# Design review: a nanobody against a CHC2-type zinc finger

The target was a zinc finger CHC2-type domain-containing protein from Bacteroidetes bacterium 4484_276, possibly one domain of it.

Target sequence: MEIKEIKHSLSIETVLQHYNLKPNKNQMINCPFHKDDKPSLKIYPKTNSFNCFGCDTGGDQIEFIQLKEKCNNFIAS

Starting nanobody: QVQLQESGGGLVQPGGSLRLSCAASGSGFSDYRLGWYRQPPGKQREWVATILIDDETDYADSVKGRFAISRDNAKNTVYLQMNDLKPEDTAVYYCNALRRLRRSWGQGTQVTVSS

In silico complex, binder last:
């Protein structure tokens, strides 16, 4: 399955659910990519994208996975 | 990579309007997620507005209904139309561009709202 086909079949909501991240009513989570004590990462379901207003991180659902797996691999090693 | 240059700041009375521009150089402008941030005097930088690659827009609550972000891909330019300006809007305004996990910032333009 090509990356284009994966983008069509995988929503950012599904990605967030996989990582046990639940957006609040304003479509925000605490950013998992920097230390933050308040929600600063916004989810845009229409474009399957996110943007963190605190730390310059953002992208689509595939880039979210890439960043999250990078963080998980670093912690595991 | 993209280089960004803001313009259009200045001194304006409360209730007035300004239009900020941010000219981008480099390739791939239409693929960037673009935004405006501001840093009020003595405060941390705060988000103002974002325009996504499909032209969906989003705004901080403090500026909804007064500010409008737009872009012109032919001119490689993003705009912030600011109406009904208040003293609280005084800040250095920065544009930014995000693509492939990389964010670039402009140098900023000063907006001062004062009687």

The site spanned the target's strands (K42, Y44, N51, G58, G59), adjoining loops (T47, F53, C55 to T57) and helical residues E63 and L67. The binder's CDR2 lay against target K42, Y44 and T47, its CDR1 reached target G59, and its CDR3 ran from target N51 to L67. Framework residues W47 and W105 met target F53 and D56, respectively.

Numbering is sequential along each chain, with no antibody scheme, and all swaps were in the binder. Every structure and outcome was computed, and nothing was measured.

## 1. L52I

L52, in CDR2, rested against target Y44. In the L52I variant, the binder's predicted hold on the target was far weaker. No reliable complex emerged, so contacts could not explain the loss, although branching nearer the backbone may have spoiled the fit against the ring. The starting design remained the baseline.

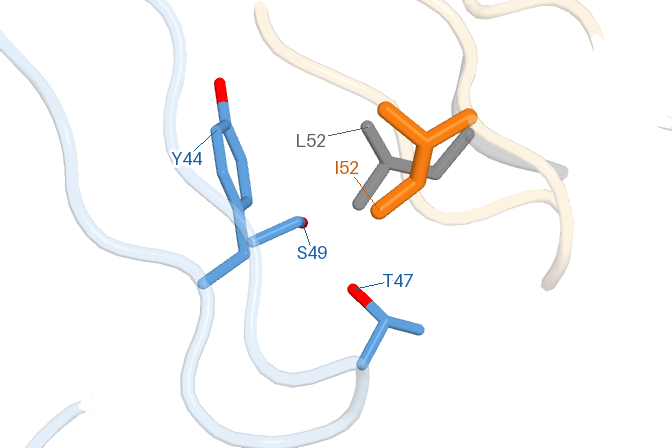
L52I near target Y44, T47 and S49, with the old side chain in gray, the new one in orange and target residues in blue. The close-ups each come from a single predicted structure, whose polar contacts are dashed; the text goes by what most predictions agree on, which may be fewer bonds.

## 2. L52S/L98V/R100Y

L52 touched target Y44, while in CDR3, L98 lay on target G58 and R100 grazed target E63. With all three swaps, the modelled bond with the target was far weaker than in the baseline, and they were dropped. The variant could not be placed with confidence. Shrinking both leucines may have removed useful packing, but no swap could be singled out.

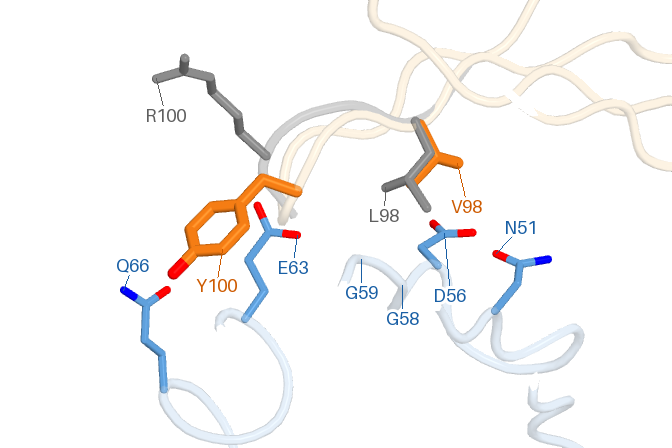
R100Y and L98V, overlaid on the baseline's pose, with target N51, D56, G58 and E63.

## 3. L52Y

An aromatic ring replaced the CDR2 leucine beside target Y44. In the L52Y variant, predicted recognition of the target was far poorer, so leucine stayed. The binding geometry was uncertain. Two tyrosines can stack, but this position may have lacked the room or the angle.

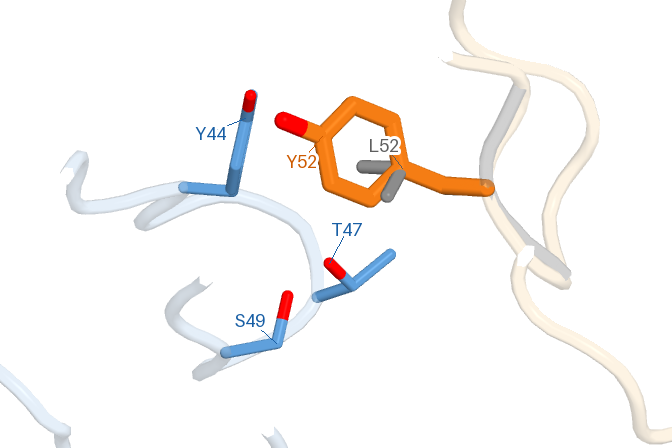
L52Y, overlaid on the baseline's pose, with target Y44, T47 and S49.

## 4. L101R

L101, in CDR3, leaned on the target's helical E63 and L67. Against the baseline, L101R was predicted to make a far poorer binder, and it was set aside. No dependable arrangement was found. Arginine could in principle have paired with target E63, but was perhaps too long for the space.

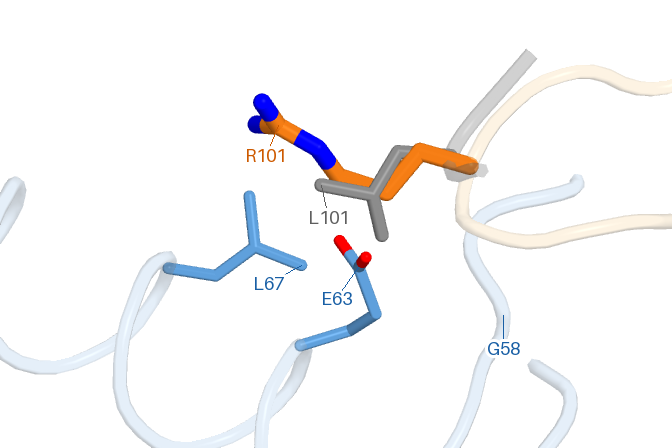
L101R with target G58, E63 and L67.

## 5. T50R

T50, in CDR2, only brushed target N51 and F53. T50R gave a far looser predicted binder than the baseline and was not kept. Its contacts could not be established. A long, charged side chain may have crowded a gap that accommodated the small threonine.

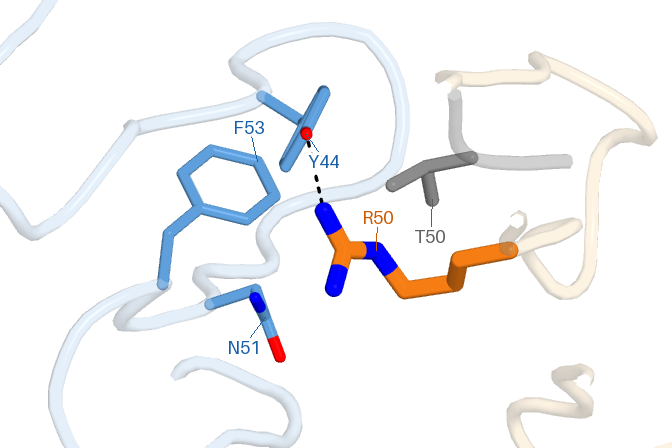
T50R with target Y44, N51 and F53.

## 6. D58M

The binder's D58, in CDR2, formed a salt bridge with target K42 and a hydrogen bond to target Y44, and lay against both. In the D58M variant, the computed hold on the target was far weaker, and the baseline stood. The complex was poorly defined. Methionine is uncharged and a poor hydrogen-bond acceptor, so it probably replaced neither polar interaction.

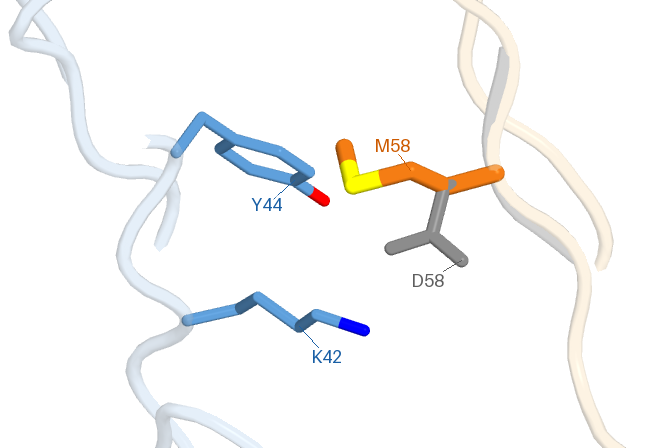
D58M, overlaid on the baseline's pose, with target K42 and Y44.

## 7. D58V

The same aspartate, partner to target K42 and Y44, became a compact, nonpolar valine. The predicted bond with the target was far weaker than in the baseline, so aspartate was retained. Again there was no trustworthy pose. Valine is close to aspartate in size, which suggested that the missing carboxylate mattered more than side-chain length.

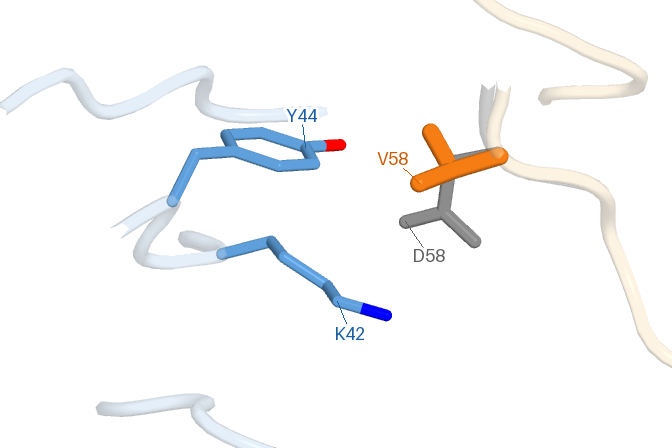
D58V, overlaid on the baseline's pose, with target K42 and Y44.

## 8. D54W/D58S/R103I

In CDR2, D54 touched target T47 and D58 held target K42 and Y44. In CDR3, R103 hydrogen-bonded to target N51 and lay along target D56. In this variant, modelled recognition was far poorer, and none of the swaps went forward. The binder's placement was unresolved. Losing its D58 carboxylate may have been enough, though the bulky tryptophan or nonpolar isoleucine could have contributed.

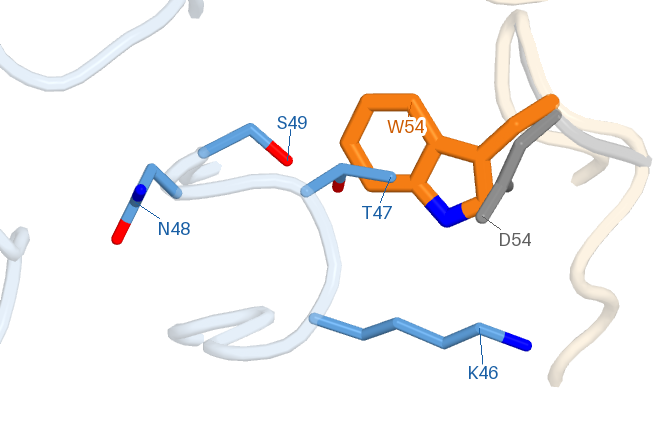
D54W, overlaid on the baseline's pose, with target K46, T47, N48 and S49.

## 9. L101N

A small polar amide replaced the CDR3 leucine on target E63 and L67. Against the baseline, L101N was predicted to make a better binder, and it became the new baseline.

N101 kept contact with target L67, reached target T57 and hydrogen-bonded to the backbone of target G58 through both its main chain and its side chain. Nearby, L98 gained contact with target N51, R100 with target E63, and R103 bonded to the backbone of target C52, while W105 lost its packing against target D56. An amide suits exposed backbone groups, and it probably helped seat the whole loop.

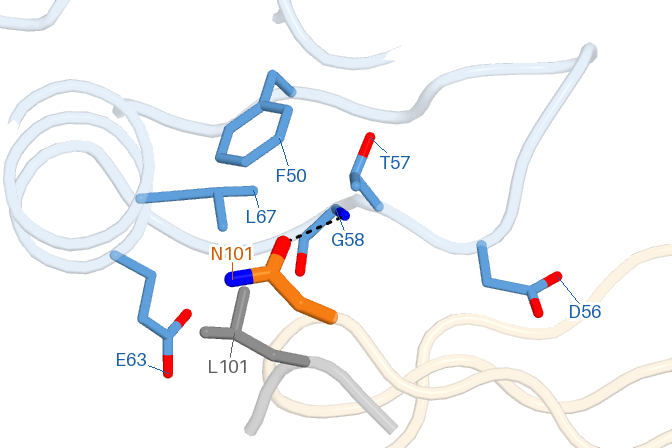
L101N with target T57, G58, E63 and L67.

## 10. D54N/R100H/N101L

D54 touched target T47, R100 formed a salt bridge with target E63, and N101 bonded to the backbone of target G58. The combined swaps gave a looser predicted binder than the baseline and were discarded.

N54 still touched target T47, and H100 hydrogen-bonded to target E63 in place of the salt bridge. L101 rested on target E63 without the bonds to target G58. The binder's R45 gained a salt bridge with target D56, but L98 left target N51, and R103 traded backbone bonds at target C52 and C55 for bonding at D56. Reversing L101N was a plausible cause, though it was not isolated here.

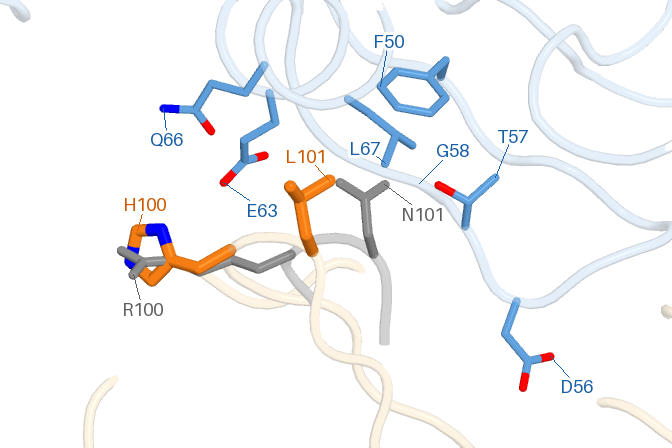
N101L and R100H with target T57, G58, E63 and L67.

## 11. R33M

R33, in CDR1, lay against target G59. In the R33M variant, the predicted hold on the target was stronger, and the baseline became R33M/L101N. M33 settled against target N51 instead. A flexible, neutral side chain may have fitted this strand surface without the cost of partly burying a charge that had no salt-bridge partner on the target.

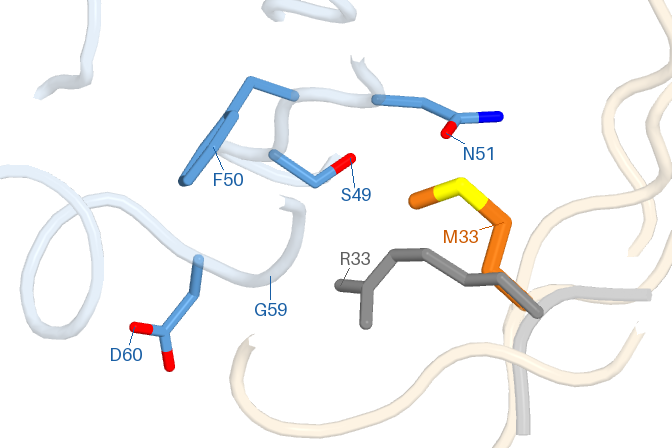
R33M with target F50, N51 and G59.

## 12. D58F

The binder's D58 still made its salt bridge with target K42 and its hydrogen bond to target Y44. In the D58F variant, the computed bond with the target was far weaker than in the baseline, which was kept. F58 lay against both residues and M33 gained contact with target Y44, but the polar interactions were gone. Nonpolar packing apparently could not substitute for them.

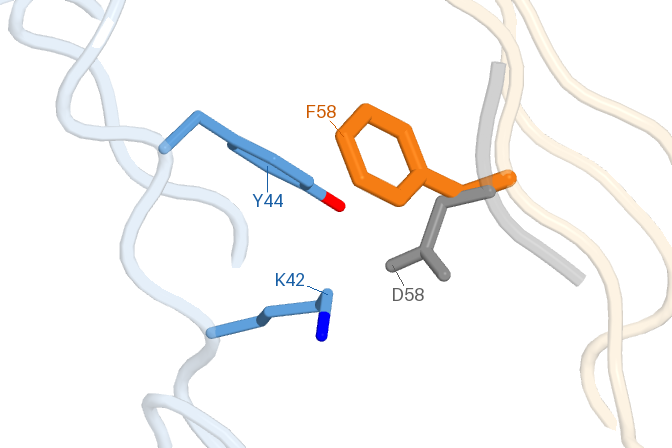
D58F with target K42 and Y44.

## 13. L98G

L98, in CDR3, covered target N51, T57 and G58. In the L98G variant, predicted recognition was far poorer, and leucine was retained. No convincing complex was obtained. Removing the side chain probably left a cavity, and glycine may also have made the loop more mobile.

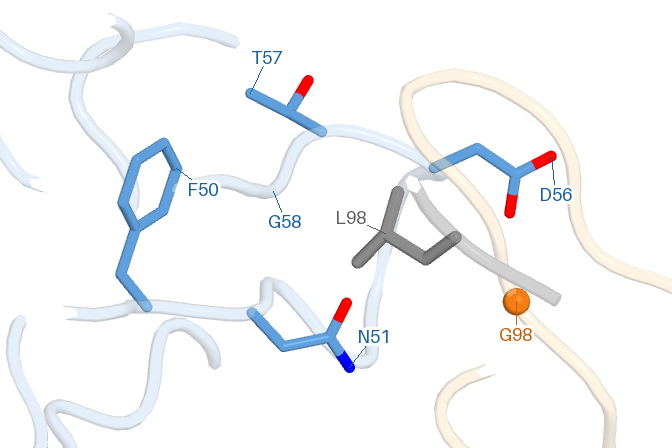
L98G with target N51, T57 and G58.

## 14. T50V

T50, in CDR2, sat just within reach of target Y44, N51 and F53. Against the baseline, T50V was predicted to leave binding about unchanged, and it was not adopted. V50 lightly touched target Y44 and N51. The two side chains have nearly the same shape, so, taken with T50R, this suggested that small size mattered more than the hydroxyl.

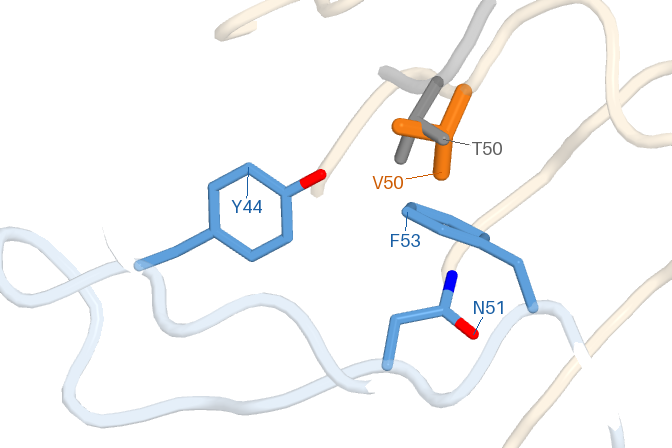
T50V with target Y44, N51 and F53.

## 15. D31S/D55G/R103K

Neither D31 in CDR1 nor D55 in CDR2 touched the target consistently. R103 hydrogen-bonded to target N51 and the backbone of target C52 and C55, and formed a salt bridge with target D56. Together, the swaps gave a tighter predicted binder than the baseline, and all three were carried forward.

K103 kept those hydrogen bonds and still lay against target D56, without the salt bridge. Framework Y37 gained contact with target F53, while L98 lost target T57. The contacts did not clearly explain the gain. Lysine may have fitted better, or removing two negative charges may have helped indirectly, but no swap was tested alone.

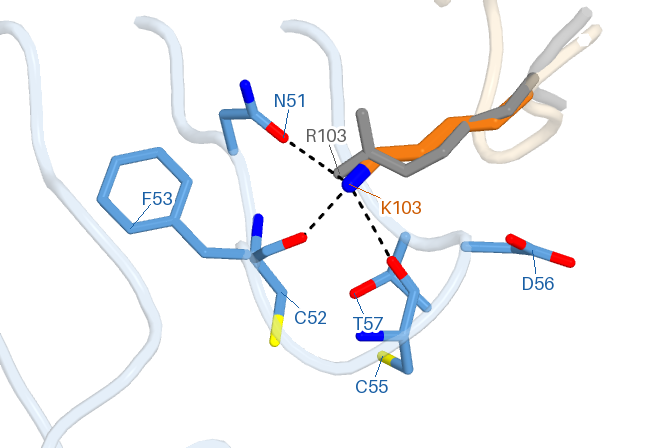
R103K with target N51, C52, F53, C55 and D56.

## 16. L52I

L52 still rested on target Y44 when this swap was repeated on the updated baseline. The binder's modelled hold on the target was weaker, so leucine stayed. I52 kept contact with target Y44, which the binder's E56 also reached. M33 gained target F50 and L98 regained target T57, but K103 lost its hydrogen bond to target N51. The altered branching may have shifted the binder, at a cost the added contacts did not repay.

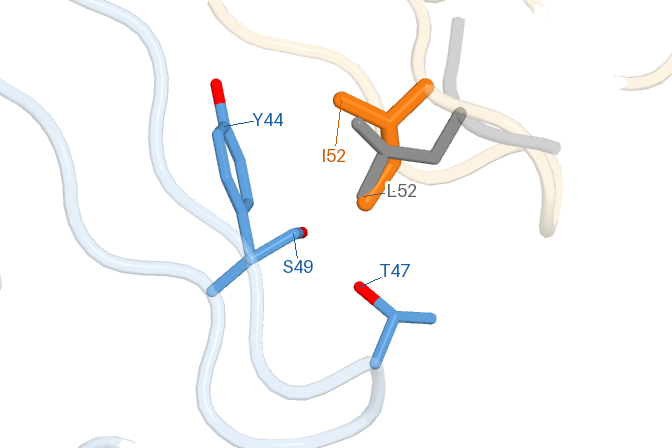
L52I with target Y44, T47 and S49.

## 17. R100G

R100, in CDR3, lay against target E63. In the R100G variant, the predicted bond with the target was far weaker than in the baseline, and the swap was rejected. G100 only skimmed target G58, G59 and E63. N101 lost its main-chain bond to target G58, L98 left target N51, and Y37 left target F53. These wider losses suggested that glycine unsettled CDR3 as well as removing a positive charge beside the target's glutamate.

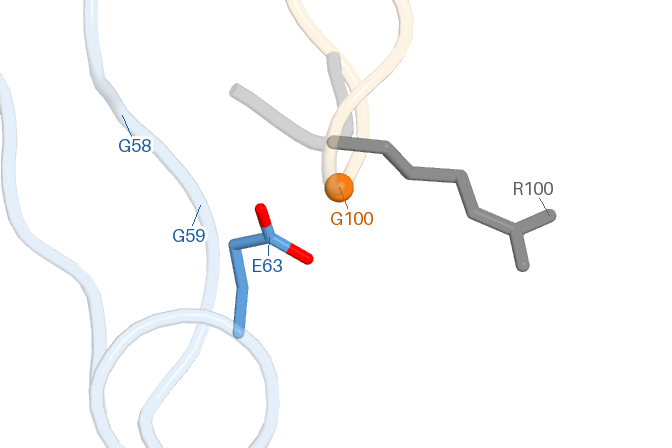
R100G with target G58, G59 and E63.

## The resulting design

The best design was D31S/R33M/D55G/L101N/R103K, from design 15. It was predicted to bind far better than the start, with a confidently modelled interface.

Final sequence: QVQLQESGGGLVQPGGSLRLSCAASGSGFSSYMLGWYRQPPGKQREWVATILIDGETDYADSVKGRFAISRDNAKNTVYLQMNDLKPEDTAVYYCNALRRNRKSWGQGTQVTVSS

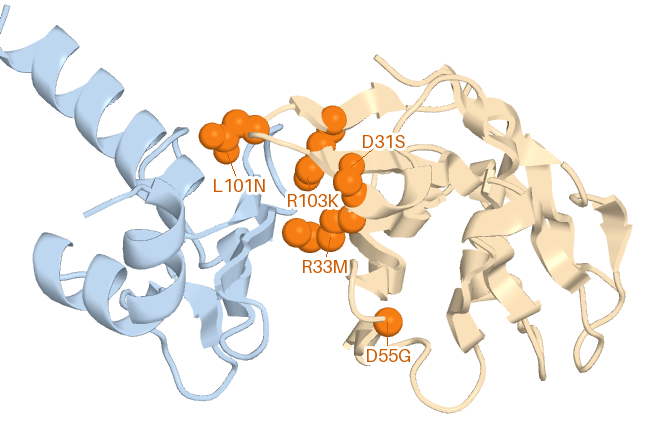
The whole final complex, with the target in pale blue, the binder in pale orange and side chains that differ from the start as orange spheres.

## What this target wants from a binder

In CDR2, the predictions favored aspartate at 58 to pair with target K42 and Y44, leucine at 52 against target Y44, and a small threonine or valine at 50. In CDR1, they preferred methionine to arginine at 33, beside target N51. The binder's Y37 and W47 met target F53, and its D54 met target T47, but their separate importance was untested.

In CDR3, they favored leucine at 98 over target N51 and G58, arginine at 100 beside target E63, and asparagine at 101 to engage the target's backbone. A long hydrogen-bond donor at 103 reached target N51, C52 and C55, with lysine favored only as part of D31S/D55G/R103K.

The predictions argued against nonpolar residues at binder position 58, isoleucine or tyrosine at 52, arginine at 50 or 101, and glycine at 98 or 100. Overall, they favored well-placed polar interactions supported by closely fitting nonpolar side chains.